# Design review: a nanobody against a Bacteroidota plasmid stabilization protein

The starting design was a 118-residue nanobody (VHH), modelled against a strand and the adjacent helices of a plasmid stabilization protein from unclassified Bacteroidota.

Target sequence: MRIILRIKAQKSISDIAEYIENNGFPGTALSFIARIEKFTESLVIFPNKYPICRQQKFTKRSYRCAVFESDYIFVFKAVNNQLIIYNIIHSKRLK

Starting nanobody: QVQLVEYGGGSVQAGGYLRLSCVASGSRIRFPGMGWYRQAPGKERELVASISLDGSTNYADSVKGRFTISRDNAKNTVYLQMNSLKPEDTAVYYCAARFFRLSPPDYWGQGTQVTVSS

Predicted starting complex, target first:
């Protein structure tokens, strides 16, 4: 299954990684990127393990929400042999 | 606002050499994957060479032994040394960067023309 990062997800990864680079120890941003890559690979294995998002704007499109490290929500969908990451959102911004 | 800018394209005679460089700006992130693709007129864009942060490389069969990819992680720059150039290497060369090793490139440069004449 091929992994696709949508533009919003690309921007979210870039923004989070730059925040970590500016405020963290050397290599911490690279560690974050590697950890989200590993997490995304786990989504490919069993995408239906994760619930449909409860937020109305995502539920209508059958997006799933997976929590990463208590702080981030991966909004994604598995379709046409692709795992599409729509966005990565801080958990407090999601109801 | 990651931007990739290619340098070093141009015209050269067969058997010659060129060195391309690509600078990633607008971000302090060291991309896990960077590489070069090319597209000749009327053909699909194809991978030429890729390099990861740890220095691992991958080459298209058509360029093995002639092209060498390298990167300077401190400058967020990737290079392509192209030796023994052939007319078949004529193409627009695109720099690319990605967050994930197994996904398509996330960012692309504008491209630089390489022309190899007989």

All structures and outcomes here were computed, and none was confirmed by experiment. Numbering runs sequentially along each chain and follows no antibody scheme.

In the binder's CDR3, F99 lay against target L5, Q10, I13, S14 and I33, and F100 against target I3, L5, I36, E37 and T40. Binder R101 formed a salt bridge with target E37, while binder S103 and P104 rested on the target strand. CDR1 met the target between S14 and N22, and L53 of CDR2 covered target L30. Each trial modified the template, meaning the best design so far.

## Trial 1

For S27->Y/F99->V/F100->A/P104->S, the predicted binding verdict was strongly unfavorable. Binder S27 had hydrogen-bonded to target E18, and binder P104 had leaned on target I4. Valine and alanine probably filled too little of the hydrophobic surface under the two phenylalanines, but the variant had no reliable placement to confirm this.

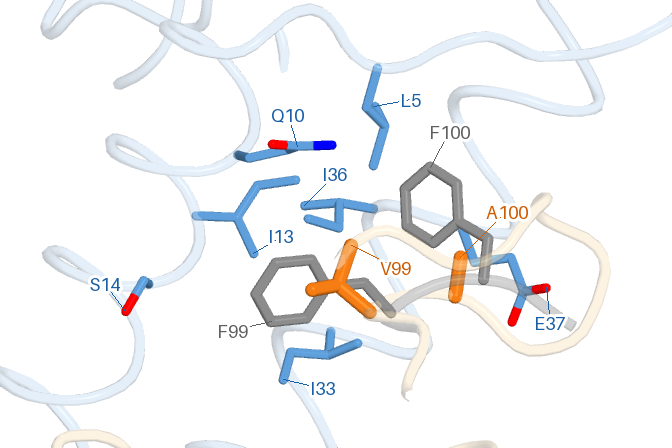
F99->V/F100->A laid onto the earlier pose near target L5, I13, I33 and I36, with old side chains gray, new ones orange and target residues blue. Only one of the repeated predictions is pictured each time, with dashes for its possible hydrogen bonds; the text goes by what most predictions agree on, which may be fewer bonds.

## Trial 2

By the model's reckoning, G26->E/F99->M/Y107->F made a far weaker binder than the template. Binder G26 had lacked steady contact, and Y107 had only grazed target Q10 and S14. No dependable pose emerged. Methionine kept position 99 hydrophobic, so the missing flat ring may have mattered, though its effect was not isolated.

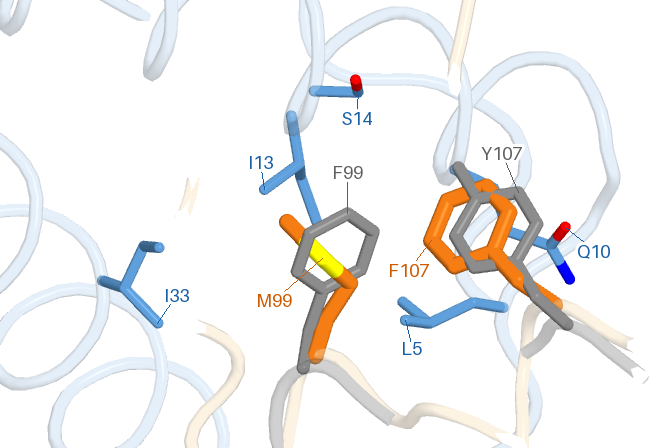
F99->M/Y107->F beside target L5, Q10, I13, S14 and I33.

## Trial 3

Given G26->L/S27->M/Y107->H, the binder was predicted to bind much worse. It could not be placed with confidence, even with both phenylalanines intact. Methionine lacks the hydroxyl that suited binder S27 to target E18, and replacing glycine may have restricted the CDR1 backbone.

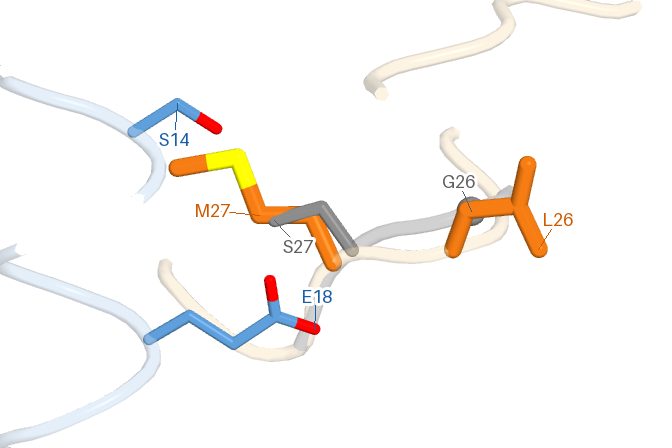
G26->L/S27->M near target S14 and E18.

## Trial 4

Grafting I29->L/L53->F/F99->D onto the template greatly loosened its predicted grip. Binder I29 had rested against target S14, A17 and E18, and binder L53 against target L30. The new contacts were uncertain, but a charged aspartate facing target L5, I13 and I33 was a plausible liability, since burying an unpaired charge is costly.

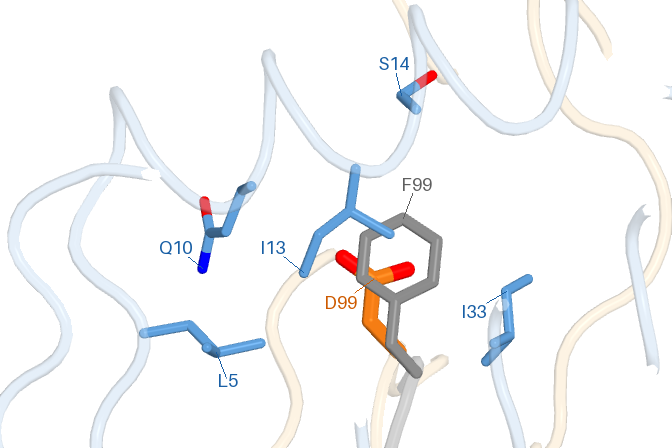
F99->D laid onto the earlier pose among target L5, Q10, I13, S14 and I33.

## Trial 5

On R28->S/F100->I/R101->K/D106->S, the computed verdict was heavily unfavorable. Alongside the ring at binder position 100, this replaced the polar partners of target N22, E37 and Q10. Isoleucine preserved hydrophobicity and lysine preserved charge, yet no convincing pose remained, perhaps because shape and reach also counted.

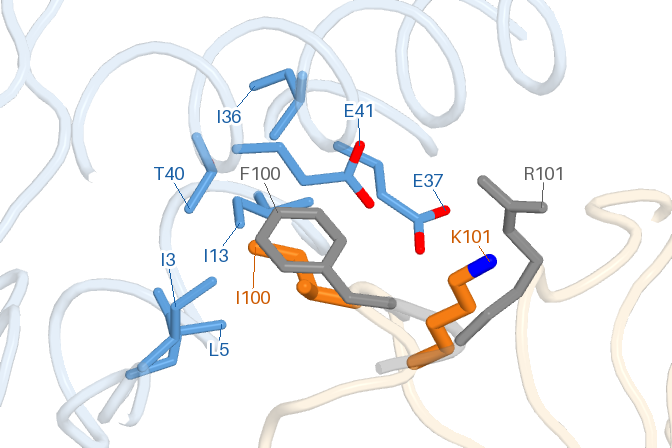
F100->I/R101->K beside target I3, L5, I36, E37, T40 and E41.

## Trial 6

The model rated the F99->I/D106->Y/Y107->H variant far weaker than the template. All three CDR3 residues had touched target Q10, with binder D106 hydrogen-bonding to it. Exchanging a ring for a branched chain and a small acid for a bulky ring may have spoiled that fit, although the new arrangement was unresolved.

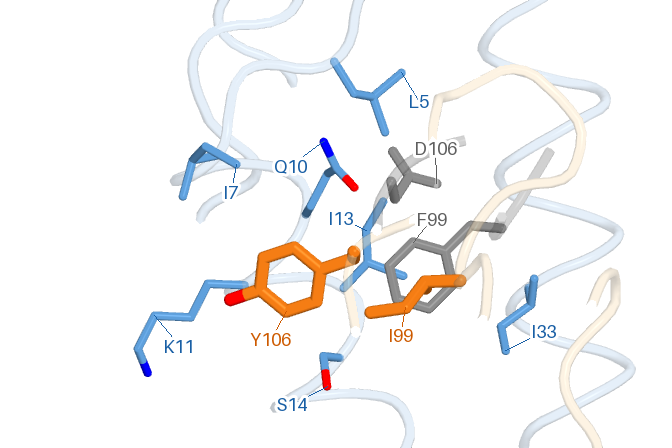
F99->I/D106->Y near target L5, I7, Q10 and I13.

## Trial 7

With R28->N/R30->I/L102->Y/P104->T, the binder was expected to hold the target much less well. Binder R28 had engaged target E21 and N22, and binder P104 target I4, while binder R30 and L102 had made only glancing contact. Removing two arginines near an acidic surface could have hurt, but without a trustworthy pose the cause stayed open.

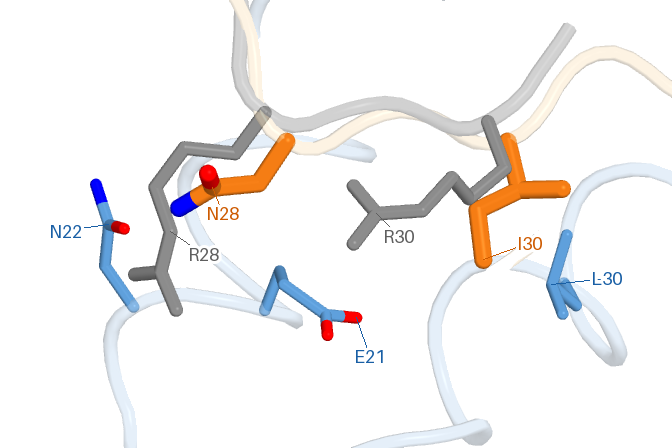
R28->N/R30->I near target E21, N22 and L30.

## Trial 8

Introducing I29->L/R30->F/F100->T/S103->T sharply weakened the modelled grip. Binder F100 and S103 had both contacted target I3, and the variant found no settled position. A small, partly polar threonine probably could not span the strand and helix as F100 had, though the CDR1 substitutions may have contributed.

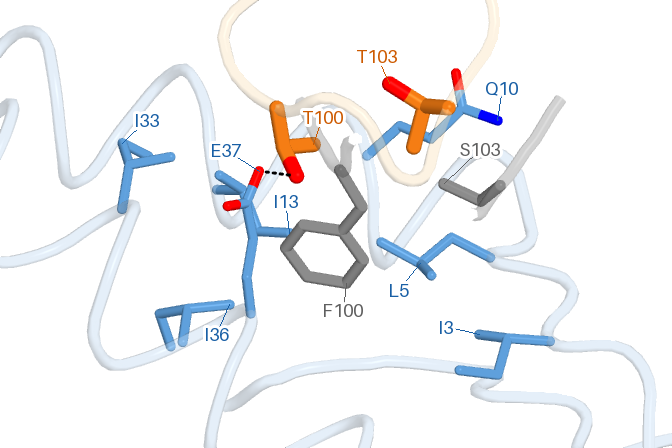
F100->T/S103->T beside target I3, L5, I36 and E37.

## Trial 9

For R30->V/F99->R/F100->Y/S103->M, the modelled verdict was very unfavorable. Arginine brought charge to the largely nonpolar site of binder F99, and tyrosine added a hydroxyl to the ring beside target L5 and I36. Either might have been hard to bury, but the pose was too uncertain to tell.

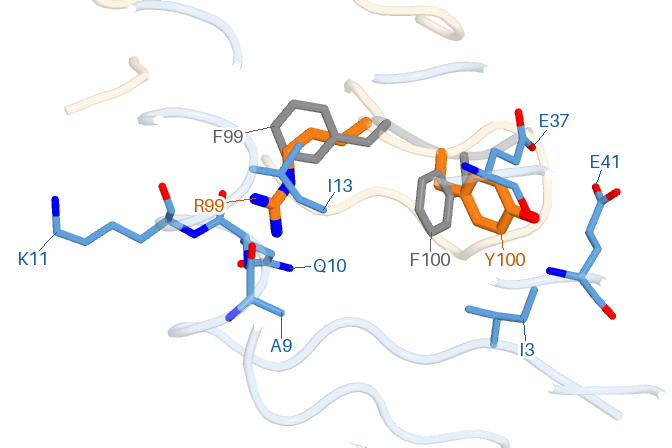
F99->R/F100->Y laid onto the earlier pose near target I3, Q10, I13, E37 and E41.

## Trial 10

As modelled, I29->H/R30->V/F99->D/S103->I bound far more weakly than the template. Aspartate again replaced the ring facing target L5, I13 and I33, and again no credible placement resulted. That repetition supported a mismatch at binder position 99, although both trials also replaced binder I29 against the target helix.

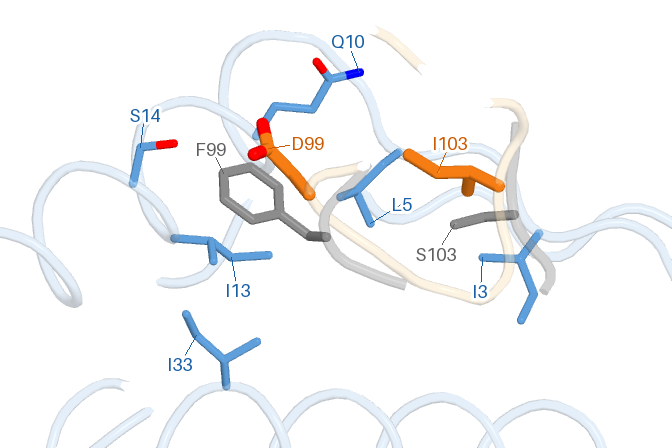
F99->D/S103->I beside target I3, L5, I13 and I33.

## Trial 11

Once given R28->N/I29->V/F100->L, the binder was predicted to bind far worse. Both CDR1 side chains along the target's S14 to N22 stretch became shorter, and the resulting pose was unreliable. Leucine is nonpolar but may have matched target L5, I36 and T40 less well than a broad ring.

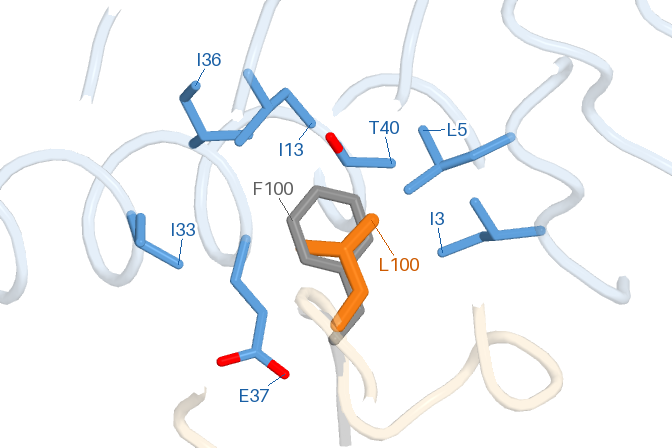
F100->L among target I3, L5, I36, E37 and T40.

## Trial 12

Placing I29->K/F99->Y/F100->V/D106->N on the template greatly reduced its computed grip. The new contacts could not be established. Tyrosine retained a ring and asparagine could in principle still bond to target Q10, so the smaller valine or the lysine near target A17 may have been responsible, without the milder substitutions being cleared.

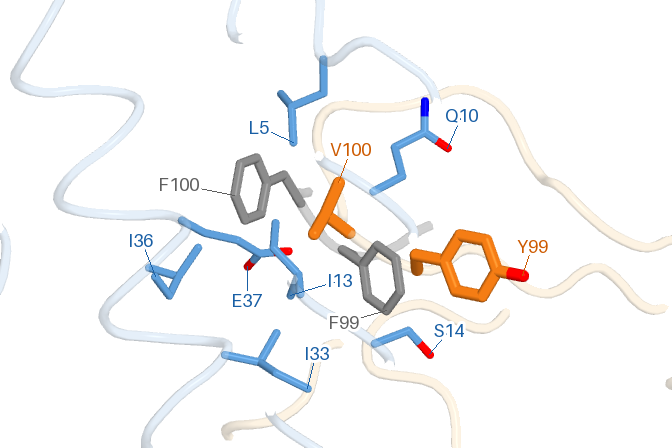
F99->Y/F100->V near target L5, Q10, I13, I33 and I36.

## Trial 13

On F99->N/F100->M/L102->A/Y107->Q, the predicted verdict was severely unfavorable. Binder L102 had only brushed target E37 and E41, and binder Y107 was similarly peripheral. Losing both central rings seemed the likelier reason that no firm pose appeared. The starting design remained the template.

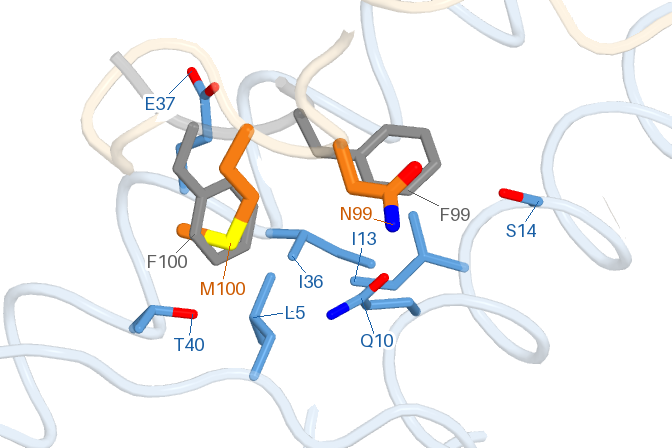
F99->N/F100->M beside target L5, Q10, I13, I36 and T40.

## Trial 14

By the model's reckoning, S27->A/R28->N/P32->M/P104->T was a stronger binder than the template, and all four substitutions were carried forward. Where binder P104 had leaned on target I4, T104 lay against target R2 and made a backbone-to-backbone hydrogen bond with target I3. Proline lacks an amide hydrogen and restricts the backbone, so its removal may have eased pairing with the strand.

CDR1 also rearranged. A27 lost the hydrogen bond to target E18, N28 traded target E21 and N22 for a light touch on E18, and M32 gave up a faint contact with target I33. Binder R30 gained a salt bridge to target E21, and binder F31 settled on target A17 and A29. Meanwhile binder I29 left target S14 and A17, and binder F100 left target I3.

No single substitution could take the credit. R28->N and P104->T had also appeared in trial 7, so any benefit evidently depended on what accompanied them.

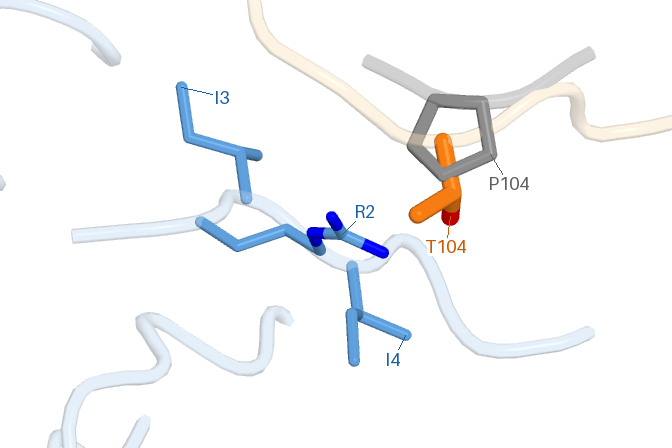
P104->T alongside target R2, I3 and I4.

## Trial 15

With F100->Q/S103->L/D106->Y, the new template was expected to bind much worse. Binder F100 had contacted target L5, I13, I36, E37 and T40, a mostly nonpolar site that probably suited glutamine poorly. The other substitutions added bulk near target I3 and Q10, and the variant could not be reliably positioned.

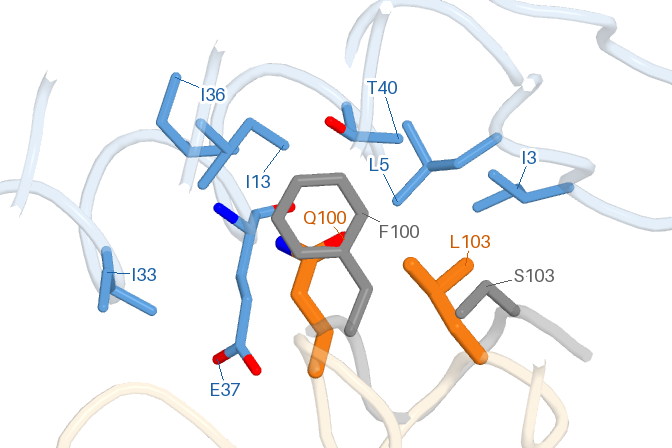
F100->Q/S103->L near target I3, L5, I13, I36 and T40.

## Trial 16

Grafting A27->S/R30->I/R98->S/L102->S onto the template greatly loosened its predicted hold. The pose shifted, and the restored binder S27 bonded to target Q10. Binder I30 lost the contacts with target E21 and L30 and merely grazed target I33, while binder S102 left target E41 and only skimmed E37. Position 98 had no steady contact either way.

Binder F31 moved from target A17 and A29 to I13, which binder F99 vacated, and binder R101 reached target M1 and I3. These new contacts apparently did not compensate for the displaced ones.

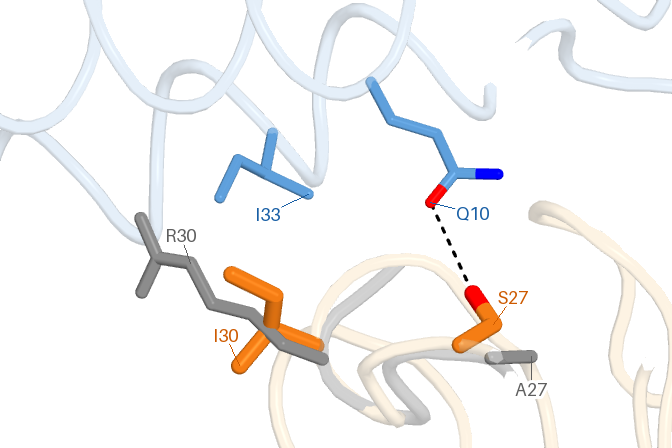
A27->S/R30->I near target Q10 and I33, with the old binder laid onto the new pose.

## Trial 17

For N28->K/S103->F/D106->G, the computed binding verdict was strongly unfavorable. Binder K28 only brushed target E18, E21 and N22, forming no salt bridge. Binder F103 reached target L5 as well as I3, but binder G106 lost the packing against target L5 and Q10 and the hydrogen bond to Q10. Binder F100 also left target T40, and binder T104 left target R2, suggesting that added bulk or a more flexible backbone had unsettled CDR3.

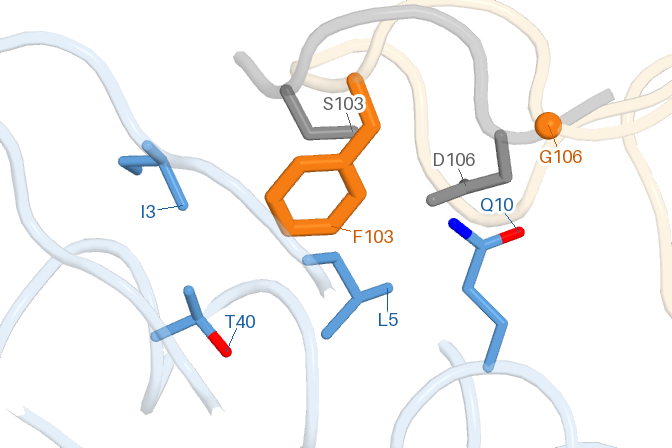
S103->F/D106->G beside target I3, L5, Q10 and T40.

## Trial 18

The model rated R30->Y/D106->E/Y107->F a stronger binder than the template, and these substitutions were kept. Binder Y30 stayed on target L30 but lost the salt bridge to target E21. Binder E106 still lay against target L5 and Q10, without the hydrogen bond, and binder F107 touched Q10 more lightly than tyrosine had. The contacts did not explain the gain, though they suggested that neither polar interaction was essential.

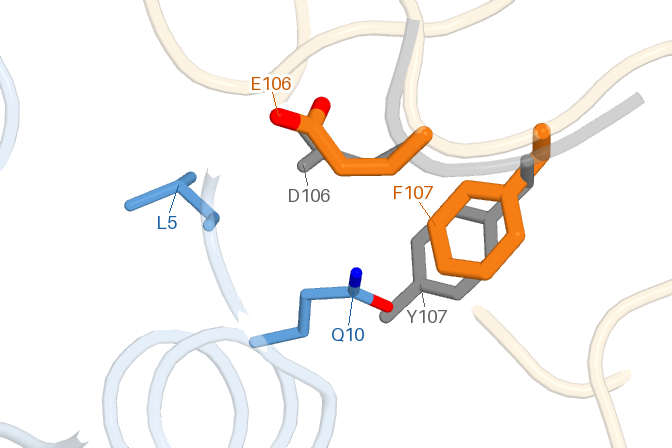
D106->E/Y107->F beside target L5 and Q10.

## The resulting design

The best design came from trial 18 and carried S27->A/R28->N/R30->Y/P32->M/P104->T/D106->E/Y107->F. Its predicted binding was far better than that of the start, with moderate confidence in the modelled interface.

Final nanobody: QVQLVEYGGGSVQAGGYLRLSCVASGANIYFMGMGWYRQAPGKERELVASISLDGSTNYADSVKGRFTISRDNAKNTVYLQMNSLKPEDTAVYYCAARFFRLSTPEFWGQGTQVTVSS

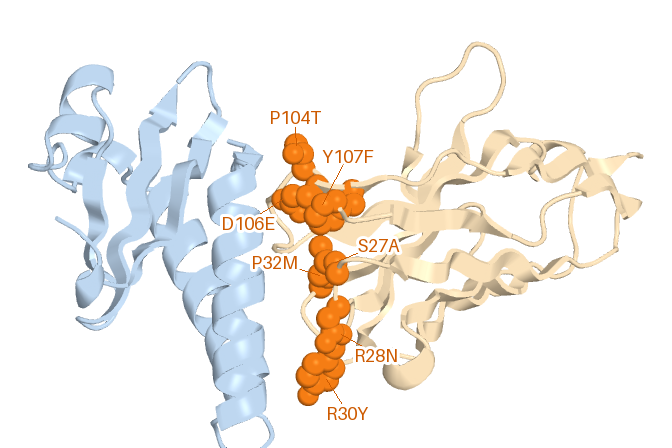
The whole final complex, with the target pale blue, the binder pale orange and side chains that differ from the start as orange spheres.

## What this target wants

The predictions favored phenylalanine at binder positions 99 and 100, covering the hydrophobic surface around target L5, I13 and I36. Every variant replacing either fared far worse, whether with aliphatic, polar or charged residues or with tyrosine, although other substitutions always came along.

Around that center, they favored a CDR3 backbone able to pair with the target strand, as binder L102 and T104 finally did with target I3. Arginine at binder position 101 matched target E37 and E41. Small serine at 103 and an acid at 106 appeared preferable, since variants that enlarged the former or neutralized the latter all lost ground.

On the helices, the favored design set binder F31 against target A17, E18, E21, A29 and I33, placed binder Y30 and L53 on target L30, and hydrogen-bonded binder N28 to target E18. The predictions thus favored keeping the central rings and R101 while adjusting CDR1 and the end of CDR3, with each combination judged as a whole because no substitution was tested alone.